# Minibinder mutations against an FCD domain-containing protein

The target was an FCD domain-containing protein from Actinomycetes, possibly just one domain of it.

Target sequence: MGWADHYRRRDALDAVLSDARRDPSAPLIVDPDVFGSLHELLLALDHRWQNKLTARMESARLDGHMDEDRVTAELAAEEPVLRAVLDAHLSLGSYRTVGMTP

Starting minibinder, 88 residues: MIEKLLEKLLRLLLNAVKKGEPLESLEKEFEKPIEEYAKPNSKDEVTDEIEEELFYLIDIVEDQQDRGEVEHIEKILRKIIERFERRQ

The site was mostly helical, running from target W3, H6, Y7 and R10 to a stretch between N51 and D63, with E78 nearby. All structures and all effects on binding were computed, not measured. Each variant was built on and compared with the best design so far, called the working design.

## D63E

Binder D63, in helix 3, formed salt bridges with target K52 and R56. The predicted verdict on D63E was inconsequential. Glutamate bridged only to K52, but keeping the negative charge apparently sufficed. The working design stayed unchanged.

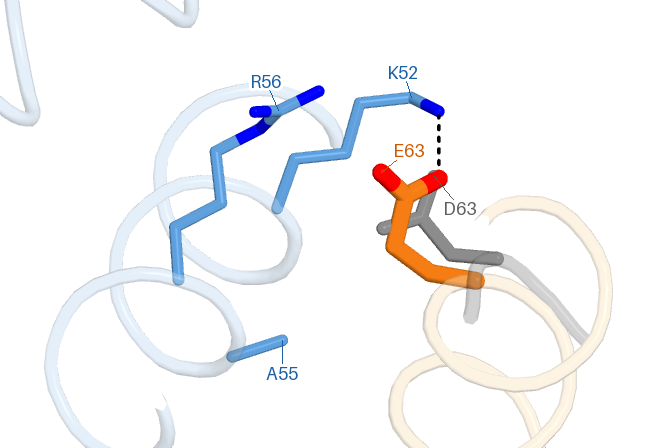
D63E beside target K52, A55 and R56, with the old side chain gray, the new one orange and target residues blue. In every panel, a dashed line is a polar contact in that particular model; the discussion ignores those that don't recur across predictions.

## F55I

Binder F55, in helix 3, rested against target G2, W3 and H6. The F55I variant was predicted to bind more weakly than the working design and was dropped. It could not be placed reliably on the target, so its contacts offered no explanation.

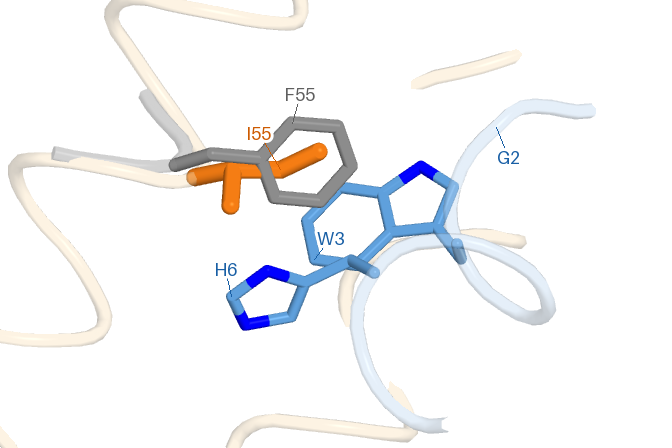
F55I with target G2, W3 and H6.

## E24P

Binder E24, early in helix 2, lay against target Y7. E24P seemed, in the model, to strongly favor complex formation. Proline still touched Y7, while binder E31 gained packing and a hydrogen bond with target W3, and binder D59 bridged to target R10. Binder L26 left W3. Proline restricts the backbone and may have settled the helix into a better position. E24P entered the working design.

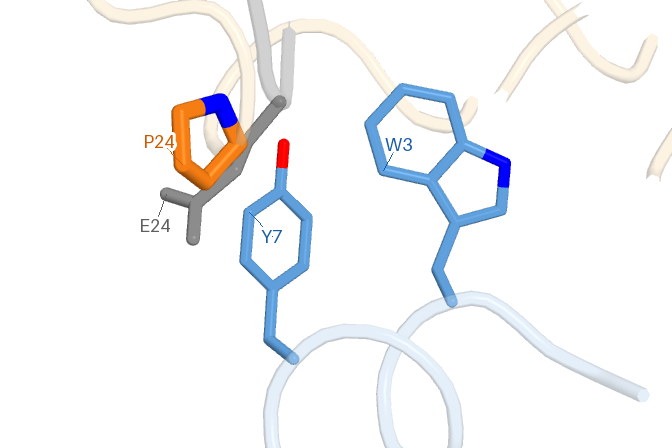
E24P with target W3 and Y7.

## F55I

The mutation of F55, which contacted target G2, W3 and H6, was repeated with P24 present. It sharply reduced predicted binding and was discarded. Isoleucine reached only H6, and binder E31 also lost W3. A short, branched side chain probably could not cover the surface that the flat ring had.

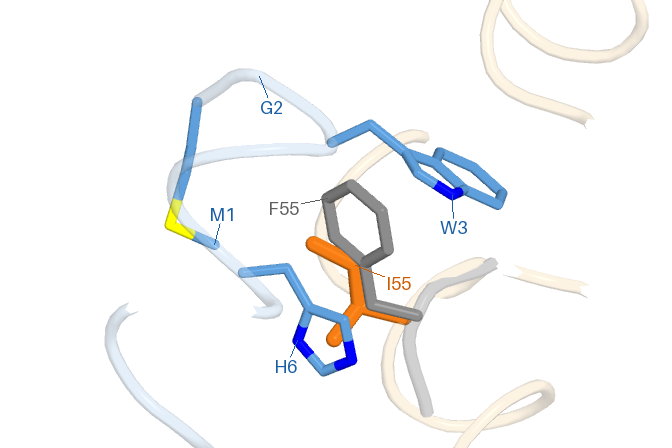
F55I with target M1, G2, W3 and H6.

## F30Y/Y56H/D63E

Binder F30 touched target W3, Y56 touched target N51, and D63 paired with target K52 and R56. With F30Y/Y56H/D63E, predicted affinity fell, and the set was dropped. All three kept their partners, though binder H72 lost target S59. Since D63E alone had been neutral, the ring changes were the likelier cause, but neither was isolated.

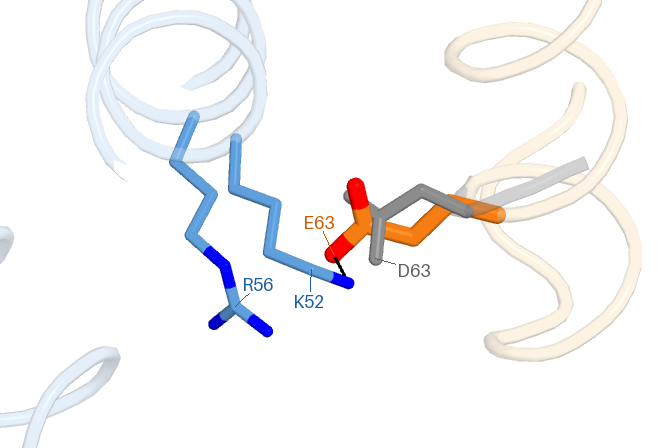
D63E with target K52 and R56.

## E27H

Binder E27, in helix 2, sat against target W3. E27H hindered predicted binding and was not kept. Histidine still met W3, and binder K79 gained a salt bridge to target E58, but binder E31 lost its hold on W3. The ring may have disturbed its neighbor's fit.

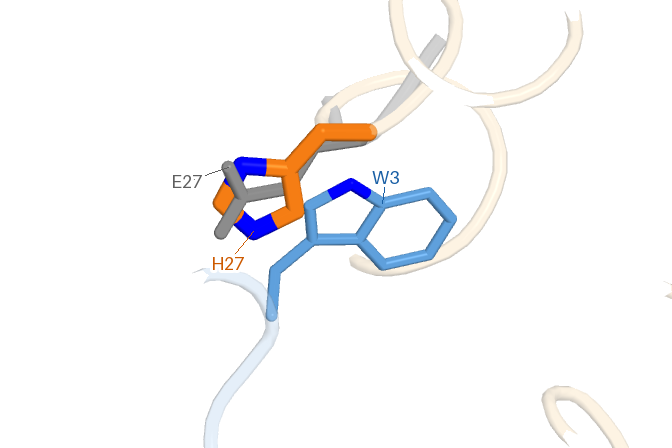
E27H with target W3.

## Y56K

Binder Y56, in helix 3, leaned on target N51. Y56K was computed to be detrimental and was set aside. Lysine only grazed N51, and binder E31 lost target W3. A flexible chain presumably offered less packing surface than tyrosine.

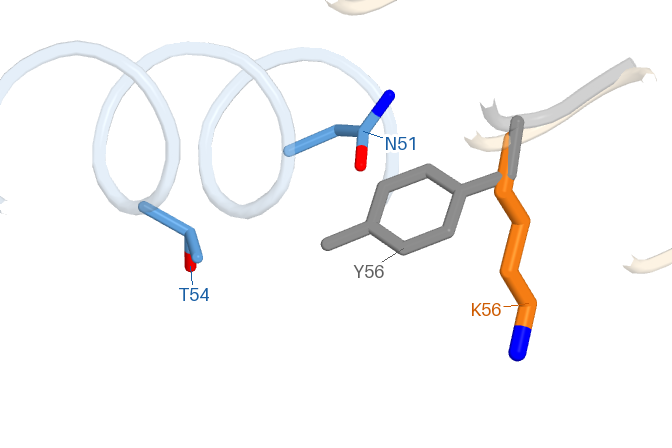
Y56K with target N51 and T54.

## L9F/F55I/D63E

Binder L9, in helix 1, had no lasting target contact, F55 covered target G2, W3 and H6, and D63 bridged to target K52 and R56. L9F/F55I/D63E was predicted to bind far more weakly and was dropped. F9 stayed off the interface, I55 reached only H6, and E63 held only K52. F55I had done similar damage alone and was probably the main cause.

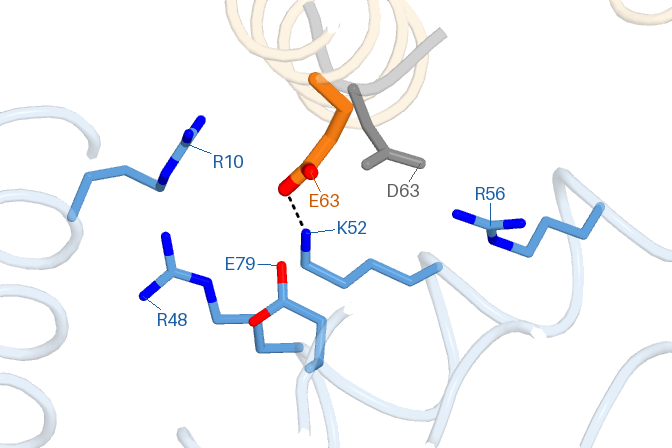
D63E with nearby target residues, including K52, R56 and E79.

## P24Y

Binder P24 touched target Y7. Relative to the working design, P24Y seemed to strongly disfavor the modelled complex, so proline stayed. Tyrosine also touched Y7, but binder L26 returned to target W3 and binder E31 left it, much as in the starting design. This suggested that backbone shape mattered more here than contact with Y7.

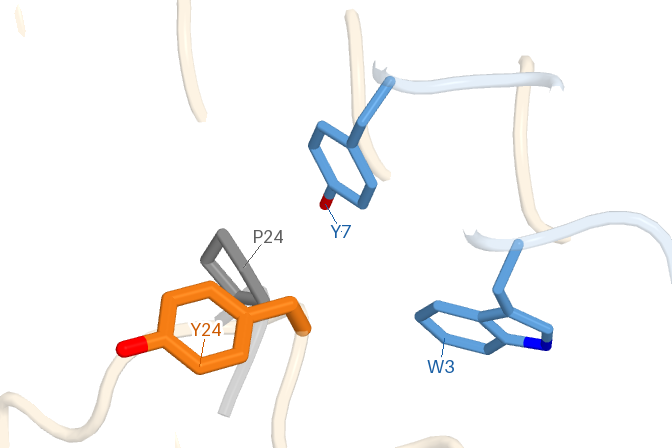
P24Y with target W3 and Y7.

## E62W

Binder E62, in helix 3, formed a salt bridge with target R10. E62W reduced predicted binding and was discarded. Tryptophan lay against target Y7 and R10, but the added packing apparently did not repay the lost charge pair.

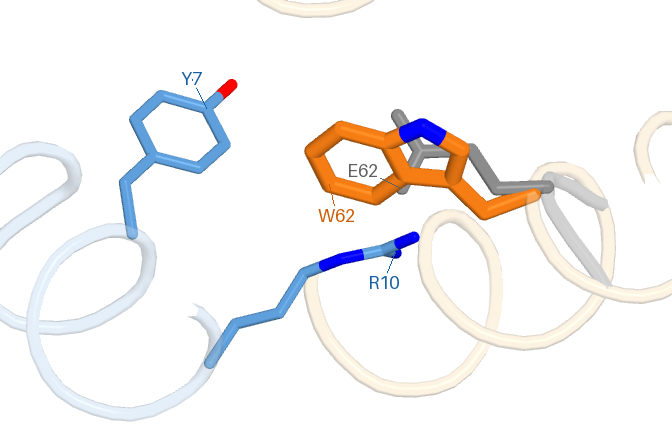
E62W with target Y7 and R10.

## F55R

Binder F55, against target G2, W3 and H6, was changed to arginine. Predicted affinity fell steeply, and F55 stayed. Arginine kept only H6 and came near the like-charged target R9, while binder D59 lost its bridge to target R10. As with isoleucine, losing W3 packing was a likely cause, here perhaps compounded by repulsion.

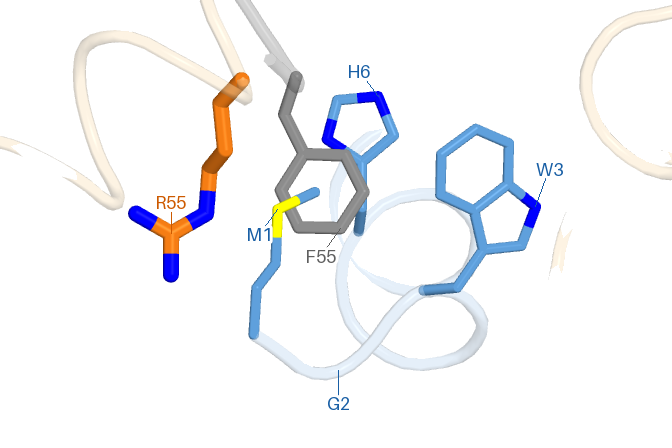
F55R with target M1, G2, W3 and H6.

## E51I

Binder E51, in helix 3, just brushed target M1. For this binder, E51I hindered predicted binding and was left out. Isoleucine reached target H6, but binder E31 lost its hydrogen bond to target W3 and binder H72 lost target S59. The new contact may have shifted the fit elsewhere.

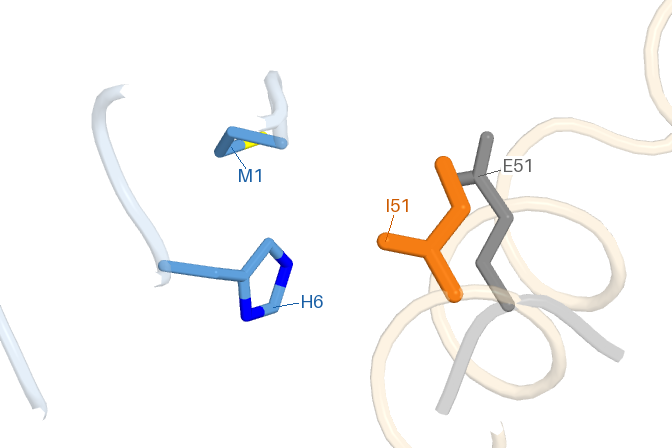
E51I with target M1 and H6.

## E31W

Binder E31, in helix 2, packed against target W3 and hydrogen-bonded to it. The predicted verdict on E31W was detrimental, so E31 stayed. Tryptophan kept the packing without the bond, and the backbone of binder P24 bonded to W3 instead. The bulkier side chain may have fitted less well beside the target's ring.

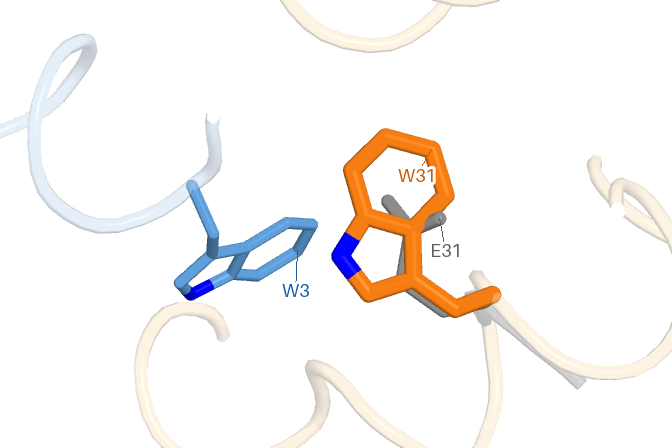
E31W with target W3.

## E27H/D63E/Q64L

Binder E27 touched target W3, D63 bridged to target K52 and R56, and Q64, in helix 3, only skimmed target A55 and R56. E27H/D63E/Q64L was predicted to bind more strongly and became the working design.

H27 stayed on W3, E63 kept both bridges, and both E63 and L64 packed against A55. Binder L54 reached W3, and binder D48 bonded to the backbone of target M1. Binder D59 traded target H6 and R10 for N51, and binder E31 lost its bond to W3, which was evidently dispensable. Alone, E27H had hurt and D63E had been neutral. Leucine on the small, nonpolar A55 was therefore a plausible contributor, but Q64L was never isolated.

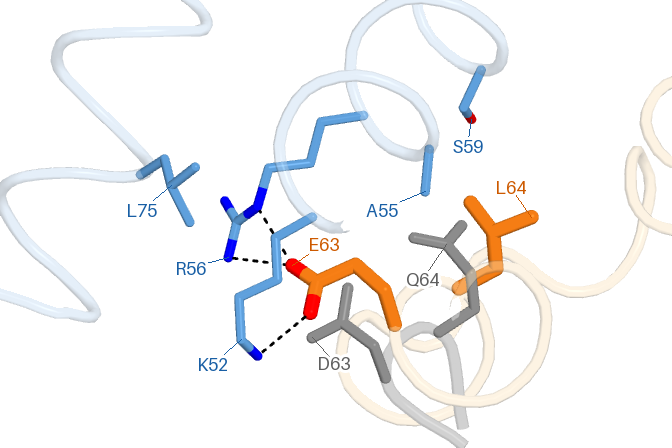
D63E and Q64L with target K52, A55, R56, S59 and L75.

## H27F

Binder H27 rested on target W3. H27F seemed to leave modelled complex formation unaffected, and histidine was retained. Phenylalanine made the same contact, suggesting that either ring served.

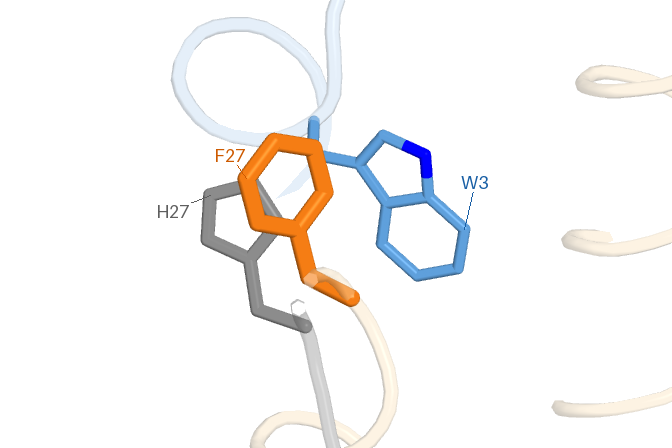
H27F with target W3.

## R67E

Binder R67, in helix 3, bridged to target E74 and E78 while lying against the like-charged target R56. R67E reduced predicted binding and was dropped. Glutamate paired with R56 but lost both earlier bridges, and binder D48, L54 and I60 also lost contacts. A negative charge near the two target glutamates was probably unfavorable.

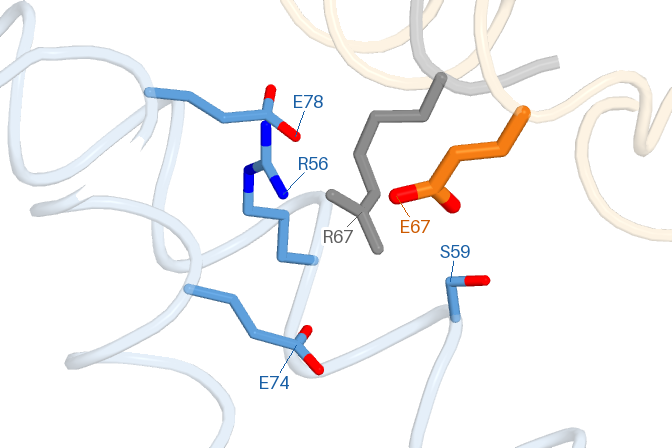
R67E with target R56, S59, E74 and E78.

## E69K

Binder E69, in the loop between helices 3 and 4, hydrogen-bonded to target S59. With E69K, predicted affinity rose. Lysine formed a salt bridge with target D63, and binder H72 took up bonding to S59. A positive charge likely suited this acidic spot better. E69K joined the working design.

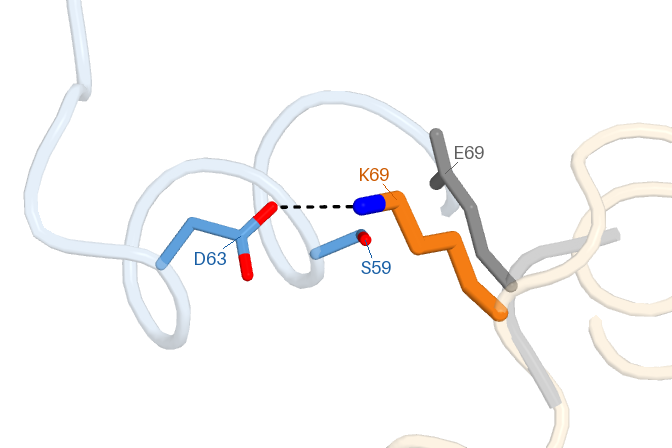
E69K with target S59 and D63.

## R67L

Binder R67 now bridged to target E78 and still lay against target R56. R67L was predicted to be binding-neutral and was not adopted. Leucine kept the R56 packing, and relief from repulsion may have offset the lost bridge.

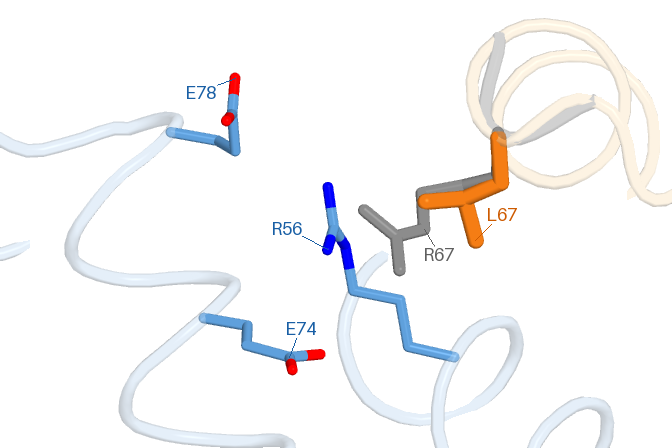
R67L with target R56, E74 and E78.

## I58S/D59E/R67L

In binder helix 3, I58 touched target W3, D59 bonded to target N51, and R67 contacted target R56 and E78. I58S/D59E/R67L was computed to be inconsequential, leaving the working design unchanged. S58 still touched W3 and bonded to target Y7, E59 kept the N51 bond, and L67 lay on R56. New polar contacts may have balanced lost packing, though the first two mutations were not tried separately.

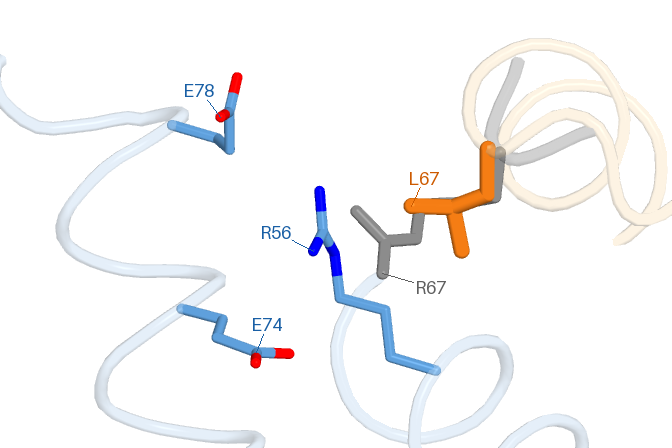
R67L with target R56, E74 and E78.

## The resulting design

The best design carried E24P/E27H/D63E/Q64L/E69K. It was predicted to bind far better than the start, with a confidently modelled interface.

Final sequence: MIEKLLEKLLRLLLNAVKKGEPLPSLHKEFEKPIEEYAKPNSKDEVTDEIEEELFYLIDIVEELQDRGKVEHIEKILRKIIERFERRQ

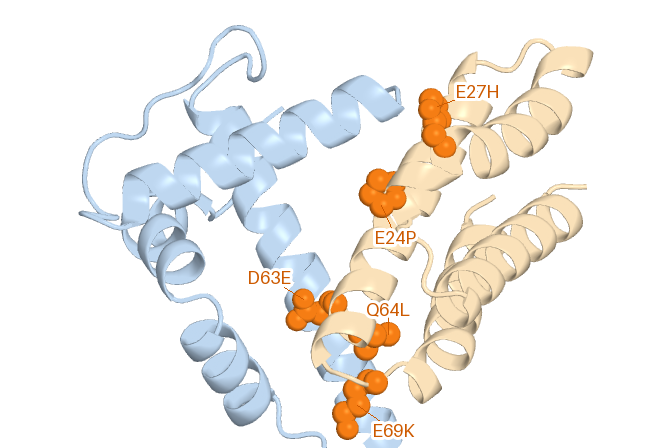
The final complex, with the target pale blue, the binder pale orange and side chains that differ from the start as orange spheres.

## What the target wants from a binder

The predictions favored enclosing target W3 with binder F55, F30, I58 and residue 27, where histidine and phenylalanine served equally in the later design. They strongly favored phenylalanine at binder position 55 and proline at 24, beside target Y7. Tyrosine was preferred at binder position 56, against target N51.

Further along, the predictions favored matched charges: binder E62 against target R10, either acid at binder position 63 against target K52 and R56, and binder K69 against target D63. Binder I60 and L64 supplied nonpolar packing on target A55, while H72, K75, I76 and K79 in helix 4 covered target E58, S59 and L62. Binder position 67 accepted arginine or leucine.

The predictions disfavored isoleucine or arginine at binder position 55, tyrosine at 24, lysine at 56 and glutamate at 67. They also disfavored replacing binder E31, E51 or E62 with the large nonpolar residues tried, even where these added contacts.